Interviewer: The target is a lipocalin-like domain-containing protein from Capnocytophaga: MRKLVGLAAVLALMGACSKKNASLEGNWKIGTITVNGKTQPLDDCTQKTYLSFGKDSITYHSFVAFDNCKENISSLAYVATSDSIKVTNELKRIERSHYQIKGDTLTITDEAEIRGQKLVSKVKLIRMTSDK

The starting antibody Fv, numbered sequentially along each chain, is: VH: QVQLVQSGAEVKKPGASVKVSCKASGYSLFGRLIHWVRQAPGQGLEWMGYIDRLTGGAKYNEKFRGKATMTSDTSASTAYMELSSLRSDDTAVYYCARGIFQLLILFYWGQGTTVTVSS VL: DIVMTQSPSTLSASVGDRVTITCKASQDINEYLAWYQQKPGKAPKLLISDADTLMSGVPSRFSGSGSGTEFTLTISSLQPDDFATYFCQQQLKSPATFGQGTKLEIK

Computed backbone of the complex, before any changes:
């Protein structure tokens, strides 16, 4: 079971995931961030940030150093469904974000609530150039 | 649900150090930063800086460079802030807080850790 | 650093009163200003972001306005739960800076 039967089930899941992951795969430059519909300011270094979606991992190319914009690279494992990105954090816990791709724009939406306060954040990223 | 749970109150003598912890539950693609904010008795709020829990990279408010050291333990989902060479004017409540990405909106706050420095 | 100045430092008022708290920035911050409420022994709670956007669950008697360098927080009819300290914070750039606070006390 865990060898051949698992392979058939895994291939079916990988097929569905590969289709979803293929639409996400590529490099995505940060565009805008909104919080409850309001566009937020980004400094010049943060604006350089881009995410690289591979088959099963997201690589963050963050530009965090405030006096020299030094690139920091980190990666997380992910799995995508039709409308959600699930990431495994550093504690091996799964976190879920809604996503939508429309043309060359990827929108990732998080909703959070604490003490009865709801926060809706949207990160819009633009697909970095590829020839088609 | 996002929650930030901080370590308990500390009483220290001048010259000692203290390490405050902040355990964060919940994680999003862009919610990796833990900010630290202090509030001296009867005073306003001061932003001390943040740490990226995944990379361990930190950005400090220059006022606290050399006084505060921020670290993280990714296996425990915990951020730490250590204050060195304590003085009586380091007496304050120290909050951890979480925003989204590098934004300065702080919508998740820990309960605070009171550090009292007295002779 | 962007200096945030609140007035008044202390405000005495009665249930049912309309109160206004003012926050001034030392430079243009557009609409990027947050308001927090803090009760004794508790962490600050975000009420308003972007000068005028109420967080979900915040009563509609709270409102914010302003842009540029001058901002106000208004409570249209004070309730007992509103007696607290209020802070403004500029959201524009690091380091984040806060006003010194306005303590709203029962008269």
């Amino acid at each position: 079971m865990r060898k051949l039967v698992g392979l058939a089930a895994v291939l079916a899941l990988m097929g569905a995931c590969s289709k979803k992951n293929a639409s996400l795969e590529g490099n995505w430059k940060i565009g805008t961030i909104t919080v409850n519909g309001k566009t937020q300011p980004l400094d010049d270094c943060t604006q350089k940030t881009y995410l690289s979606f591979g088959k099963d991992s997201i690589t963050y190319h963050s530009f965090v150093a405030f006096d020299n914009c030094k690139e920091n690279i980190s990666s997380l494992a992910y799995v995508a469904t039709s409308d959600s990105i699930k990431v495994t954090n550093e504690l091996k816990r799964i976190e879920r974000s809604h996503y939508q791709i429309k043309g060359d724009t990827l929108t990732i939406t998080d909703e959070a609530e604490i003490r009865g306060q709801k926060l809706v954040s949207k990160v819009k990223l633009i697909r970095m150039t590829s020839d088609k | 649900q996002v929650q930030l749970v901080q370590s308990g109150a500390e009483v220290k003598k001048p010259g000692a150090s203290v390490k405050v912890s902040c355990k964060a539950s919940g994680y999003s693609l862009f919610g990796r930063l833990i900010h630290w904010v202090r509030q001296a008795p009867g005073q306003g709020l001061e932003w001390m800086g943040y740490i990226d829990r995944l990379t361990g990279g930190a950005k400090y408010n220059e006022k606290f460079r050399g006084k505060a050291t921020m670290t993280s333990d990714t296996s425990a989902s915990t951020a730490y802030m250590e204050l060195s060479s304590l003085r009586s004017d380091d007496t304050a409540v120290y909050y951890c807080a979480r925003g989204i990405f590098q934004l300065l909106i702080l919508f998740y706050w820990g309960q605070g850790t009171t550090v009292t420095v007295s002779s | 650093d962007i200096v945030m100045t609140q007035s008044p430092s202390t405000l005495s008022a009665s249930v049912g009163d309309r109160v206004t708290i003012t926050c001034k920035a030392s430079q243009d911050i557009n609409e990027y200003l947050a308001w927090y409420q803090q009760k004794p022994g508790k962490a600050p709670k975000l009420l308003i972001s972007d000068a005028d956007t109420l967080m979900s669950g915040v009563p509609s008697r709270f409102s914010g306005s302003g842009s540029g360098t001058e901002f106000t927080l208004t409570i249209s009819s004070l309730q007992p739960d509103d007696f607290a300290t209020y802070f403004c914070q500029q959201q524009l750039k690091s380091p984040a800076t806060f006003g010194q606070g306005t303590k709203l006390e029962i008269k």

Designer: All structures and binding outcomes here are computed rather than measured.

Interviewer: The first candidate changes G to Y at position H:26 and F to L at position H:30. H:G26 grazes target E95, while H:F30 rests against target L51, I108 and V123. How would binding shift?

Designer: It is predicted to weaken. H:Y26 still only grazes E95, and H:L30 meets D110 and V123 (residues without H: or L: are the target's). Leucine may underfill this hydrophobic pocket, though either change could be responsible.

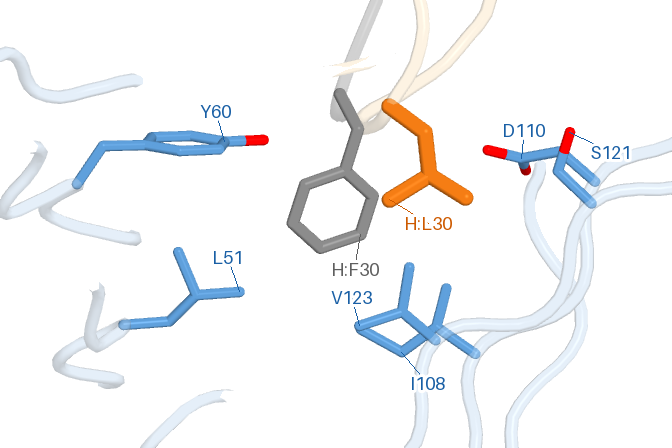
F to L at position H:30, with the old side chain gray, the new orange, and target residues including L51, I108 and V123 blue. Only one of the repeated predictions is pictured each time, with dashes for its possible hydrogen bonds; the text goes by what most predictions agree on, which may be fewer bonds.

Interviewer: Consider F to G at position H:101 with L to I at position H:106. H:F101 contacts I30, I33, T46 and T49; H:L106 has no stable partner. Is this worth synthesizing for tighter binding?

Designer: No, predicted binding is far worse, and the antibody cannot be placed reliably. Removing the ring probably empties a largely nonpolar site.

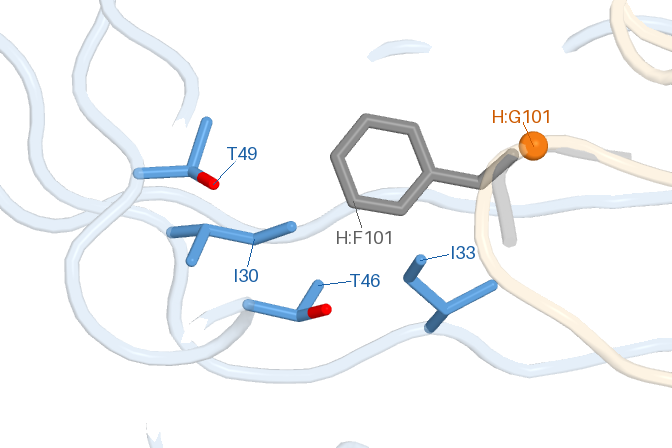
F to G at position H:101, with target I30, I33, T46 and T49.

Interviewer: Take L to M at position H:103 and S to V at position L:56, which touch Q40 and K118 respectively. Which direction does binding move?

Designer: Downward, in the prediction. Both contacts persist and methionine adds I33, but H:Q102 stops packing against T46. These contacts don't clearly explain the decline.

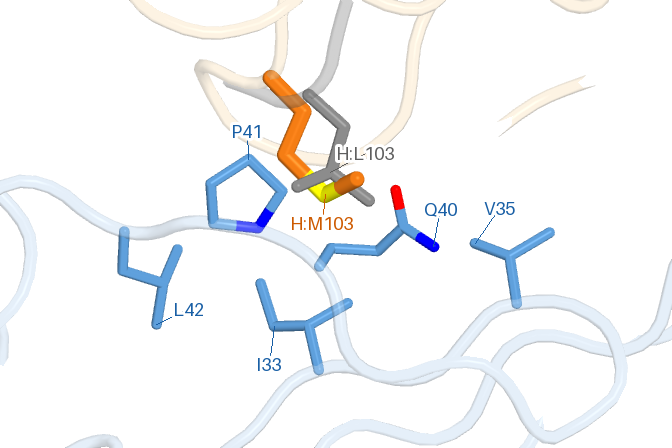
L to M at position H:103, near target I33 and Q40.

Interviewer: H:Y27 lies against V87, N89 and E95, its backbone hydrogen-bonding to E95, and L:D52 forms a salt bridge with K38. Characterise Y to V at position H:27 with D to N at position L:52.

Designer: Neutral: modelled binding is about the same. Valine only skims the target, while asparagine hydrogen-bonds to K38. Neither the ring nor the charge seems essential. The start remains the best design so far.

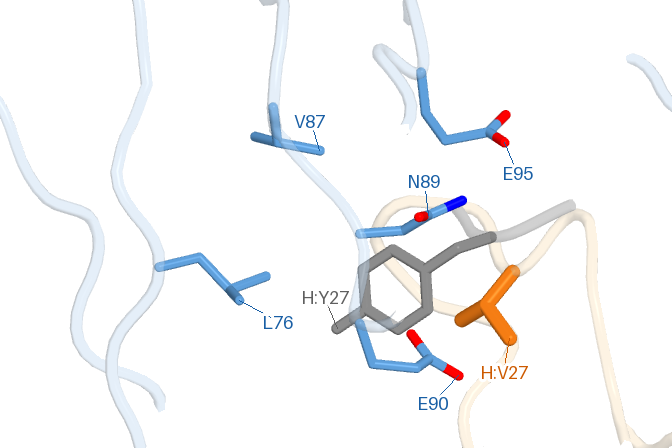
Y to V at position H:27, near target V87, N89 and E95.

Interviewer: H:S28 touches D110, and L:M55 touches Q117. How would binding shift with S to G at position H:28 and M to L at position L:55?

Designer: It is expected to strengthen, so both changes carry forward. The H:G28 backbone hydrogen-bonds to E95. L:L55 makes only glancing contacts, but neighbouring L:S56 gains a backbone-to-backbone hydrogen bond with K118. Either change might let its loop settle into better bonding geometry.

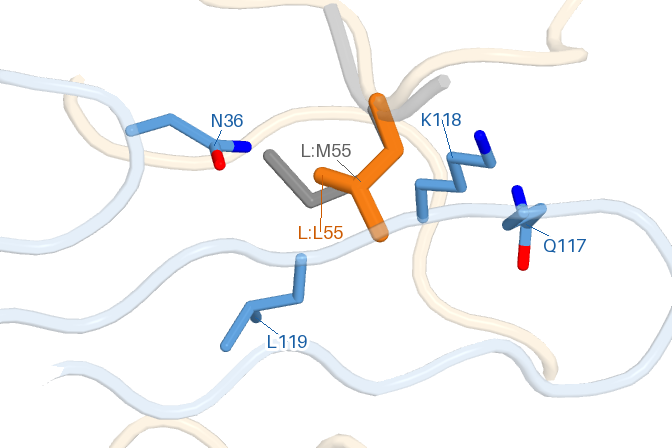
M to L at position L:55, near target N36, Q117 and K118.

Interviewer: H:K59 leans on F66, and H:I100 on L119 and S121. Is K to E at position H:59 with I to P at position H:100 worth making?

Designer: Yes, predicted binding improves, and this becomes the best design so far. Glutamate keeps F66, proline keeps L119, and H:F30 and H:F101 gain contacts with Y60 and L42 respectively. Proline may stiffen the loop carrying H:F101, but its effect cannot be separated from glutamate's.

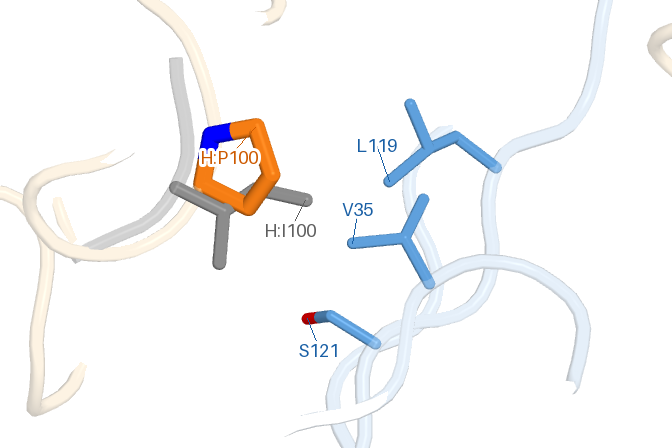
I to P at position H:100, near target V35, L119 and S121.

Interviewer: Next come L to S at position H:33 and Y to F at position L:32. H:L33 has no consistent target contact; L:Y32 sits against P41 and hydrogen-bonds to the T39 backbone. Which way does binding go?

Designer: Upward, by prediction, and both changes are kept. Phenylalanine retains P41 without the hydrogen bond. H:S33 also lacks a target partner, yet the H:L29 and H:F30 backbones now bond to D110. Serine might help indirectly by repositioning that loop.

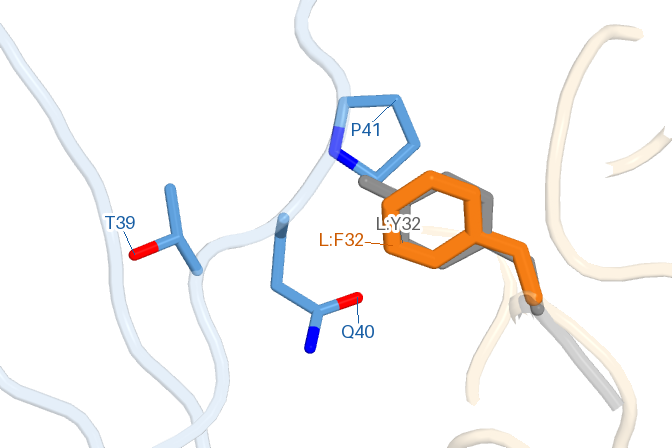
Y to F at position L:32, near target T39, Q40 and P41.

Interviewer: Characterise G to N at position H:56 with G to A at position H:57. Both glycines brush N72, and H:G57 also brushes V64.

Designer: Neutral in the prediction, so neither is kept. Asparagine remains at the edge of N72. Alanine's methyl group settles against V64 and N72, apparently adding too little to matter.

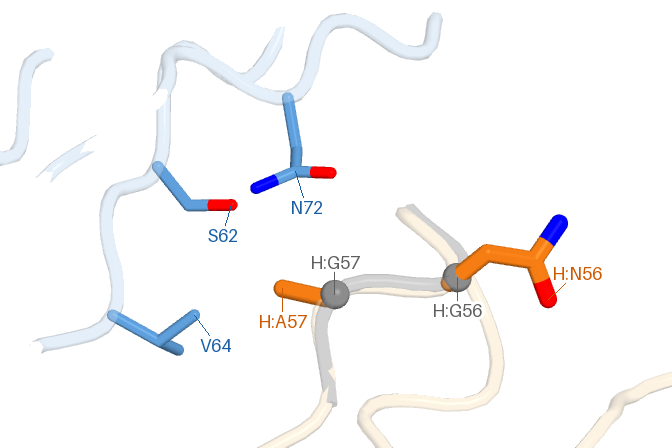
G to N at position H:56 and G to A at position H:57, near target S62, V64 and N72.

Interviewer: The H:G26 backbone now bonds to E95, while H:R32 skims L76, V87 and E95. How would G to T at position H:26 with R to W at position H:32 shift binding?

Designer: No real shift is predicted, and neither carries forward. Threonine touches and hydrogen-bonds to E95, while tryptophan finds no lasting partner. Elsewhere, new hydrogen bonds may offset the lost salt bridge between H:R53 and E90.

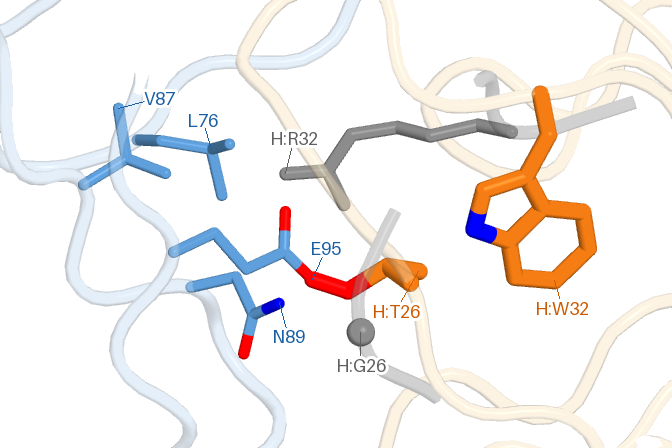
G to T at position H:26 and R to W at position H:32, near target L76, V87 and E95.

Interviewer: H:P100 contacts V35 and L119; L:D50 touches K38 and hydrogen-bonds to Q40. Is P to W at position H:100 with D to T at position L:50 worth synthesizing?

Designer: Probably not; computed binding looks unchanged. Tryptophan reaches I33, S121 and V123 instead, seemingly trading one mostly nonpolar patch for another. Threonine preserves both of aspartate's contacts, suggesting that charge is dispensable there.

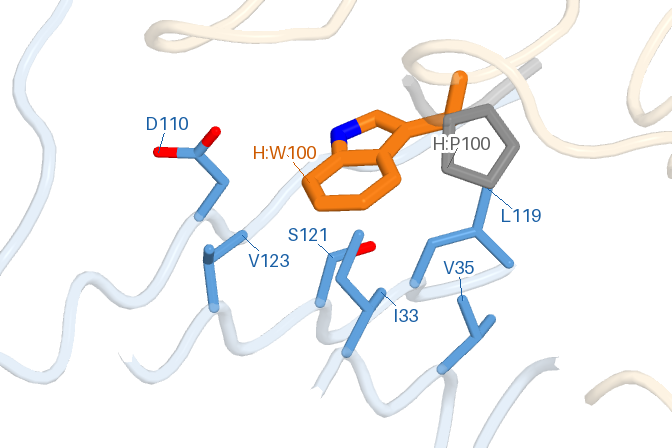
P to W at position H:100, near target I33, V35, L119, S121 and V123.

Interviewer: H:F101 now rests on I30, T49 and S62, and L:F32 on P41. Give the direction for F to G at position H:101 with F to Y at position L:32.

Designer: Steeply downward, as modelled. Tyrosine regains its T39 bond, but glycine holds no steady contact. The missing H:101 ring is the likelier cause, since both candidates lacking it suffer badly.

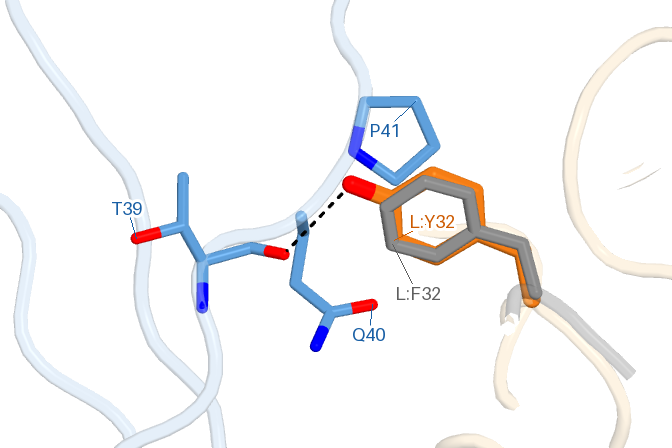
F to Y at position L:32, near target T39, Q40 and P41.

Interviewer: Characterise Y to F at position H:108 with L to Y at position L:92. The existing residues meet I114 and P41 respectively.

Designer: Neutral: expected binding is essentially unaltered, so the best design so far stands. H:F108 spans A112, E113 and I114, and L:Y92 keeps P41. Losses elsewhere, including H:F107 against A112, may cancel any gain.

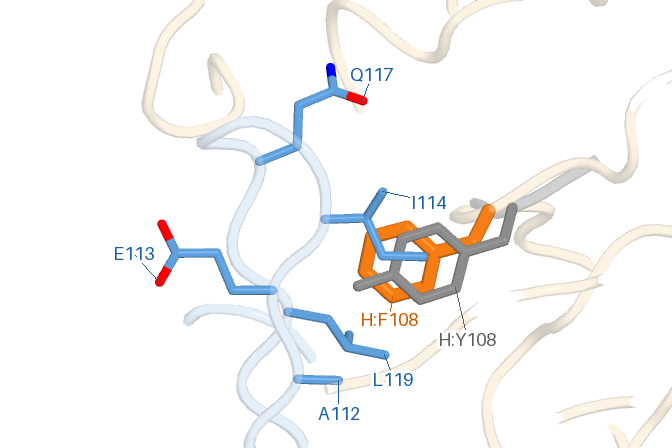
Y to F at position H:108, near target A112, E113 and I114.

Interviewer: What would F to S at position H:101 with D to W at position L:52 do to binding? The ring contacts I30, T49 and S62, and the aspartate pairs with K38.

Designer: It is predicted to weaken greatly. Serine merely grazes I33 and V123, tryptophan loses K38, and the antibody shifts, shedding backbone bonds to E95 and D110. A small polar residue probably cannot replace the ring, though the bulky tryptophan may contribute.

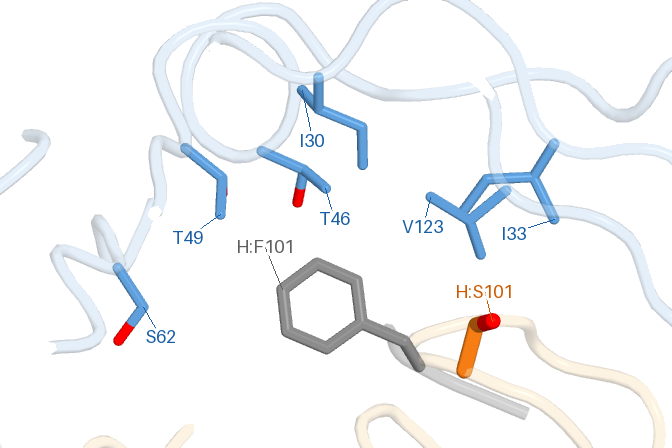
F to S at position H:101, with target I30, I33, T49, S62 and V123.

Interviewer: The H:G28 backbone bonds to E95, and L:L55 lightly touches N36, Q117 and K118. Where does binding go with G to A at position H:28 and L to N at position L:55?

Designer: Downward, the prediction says. Alanine only brushes E95, and asparagine skims N36 and Q117. Backbone bonds from H:G26 to E95 and H:L29 to D110 also disappear. The loop may need glycine's flexibility, although the more polar L:55 could matter too.

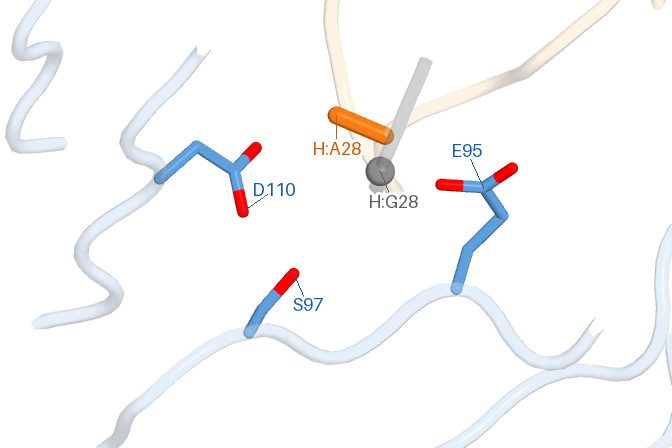
G to A at position H:28, near target E95, S97 and D110.

Interviewer: Which design is best overall?

Designer: The seventh candidate, predicted to bind far better than the start, with a confidently modelled interface. It carries H:G28, H:S33, H:E59, H:P100, L:F32 and L:L55: VH: QVQLVQSGAEVKKPGASVKVSCKASGYGLFGRSIHWVRQAPGQGLEWMGYIDRLTGGAEYNEKFRGKATMTSDTSASTAYMELSSLRSDDTAVYYCARGPFQLLILFYWGQGTTVTVSS VL: DIVMTQSPSTLSASVGDRVTITCKASQDINEFLAWYQQKPGKAPKLLISDADTLLSGVPSRFSGSGSGTEFTLTISSLQPDDFATYFCQQQLKSPATFGQGTKLEIK

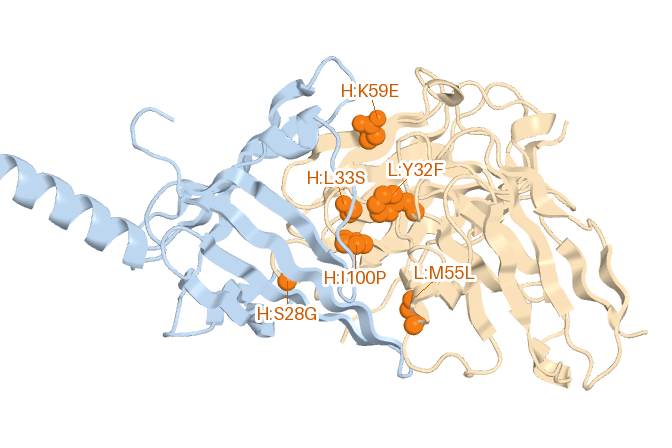
The final complex, with the target pale blue, the binder pale orange and side chains differing from the start as orange spheres.

Interviewer: What does this target want from a binder?

Designer: The predictions most clearly favour a large hydrophobic ring at H:101, against I30 and T49. They also favour phenylalanine at H:30, against L51, I108 and V123, with H:L29 packed alongside and glycine at H:28, in a loop whose backbone bonds to E95 and D110.

Around these, the preferred design places H:P100 against V35 and L119, H:E59 against F66 and L:F32 against P41, with serine at H:33 and leucine at L:55. The changes come in pairs, so individual credit remains uncertain.

Positions H:27, H:108, L:50 and L:92 appear more tolerant, and extra contacts alone need not improve predicted binding. Above all, the predictions argue against glycine or serine at H:101, and more tentatively against shrinking H:30 or adding a side chain at H:28.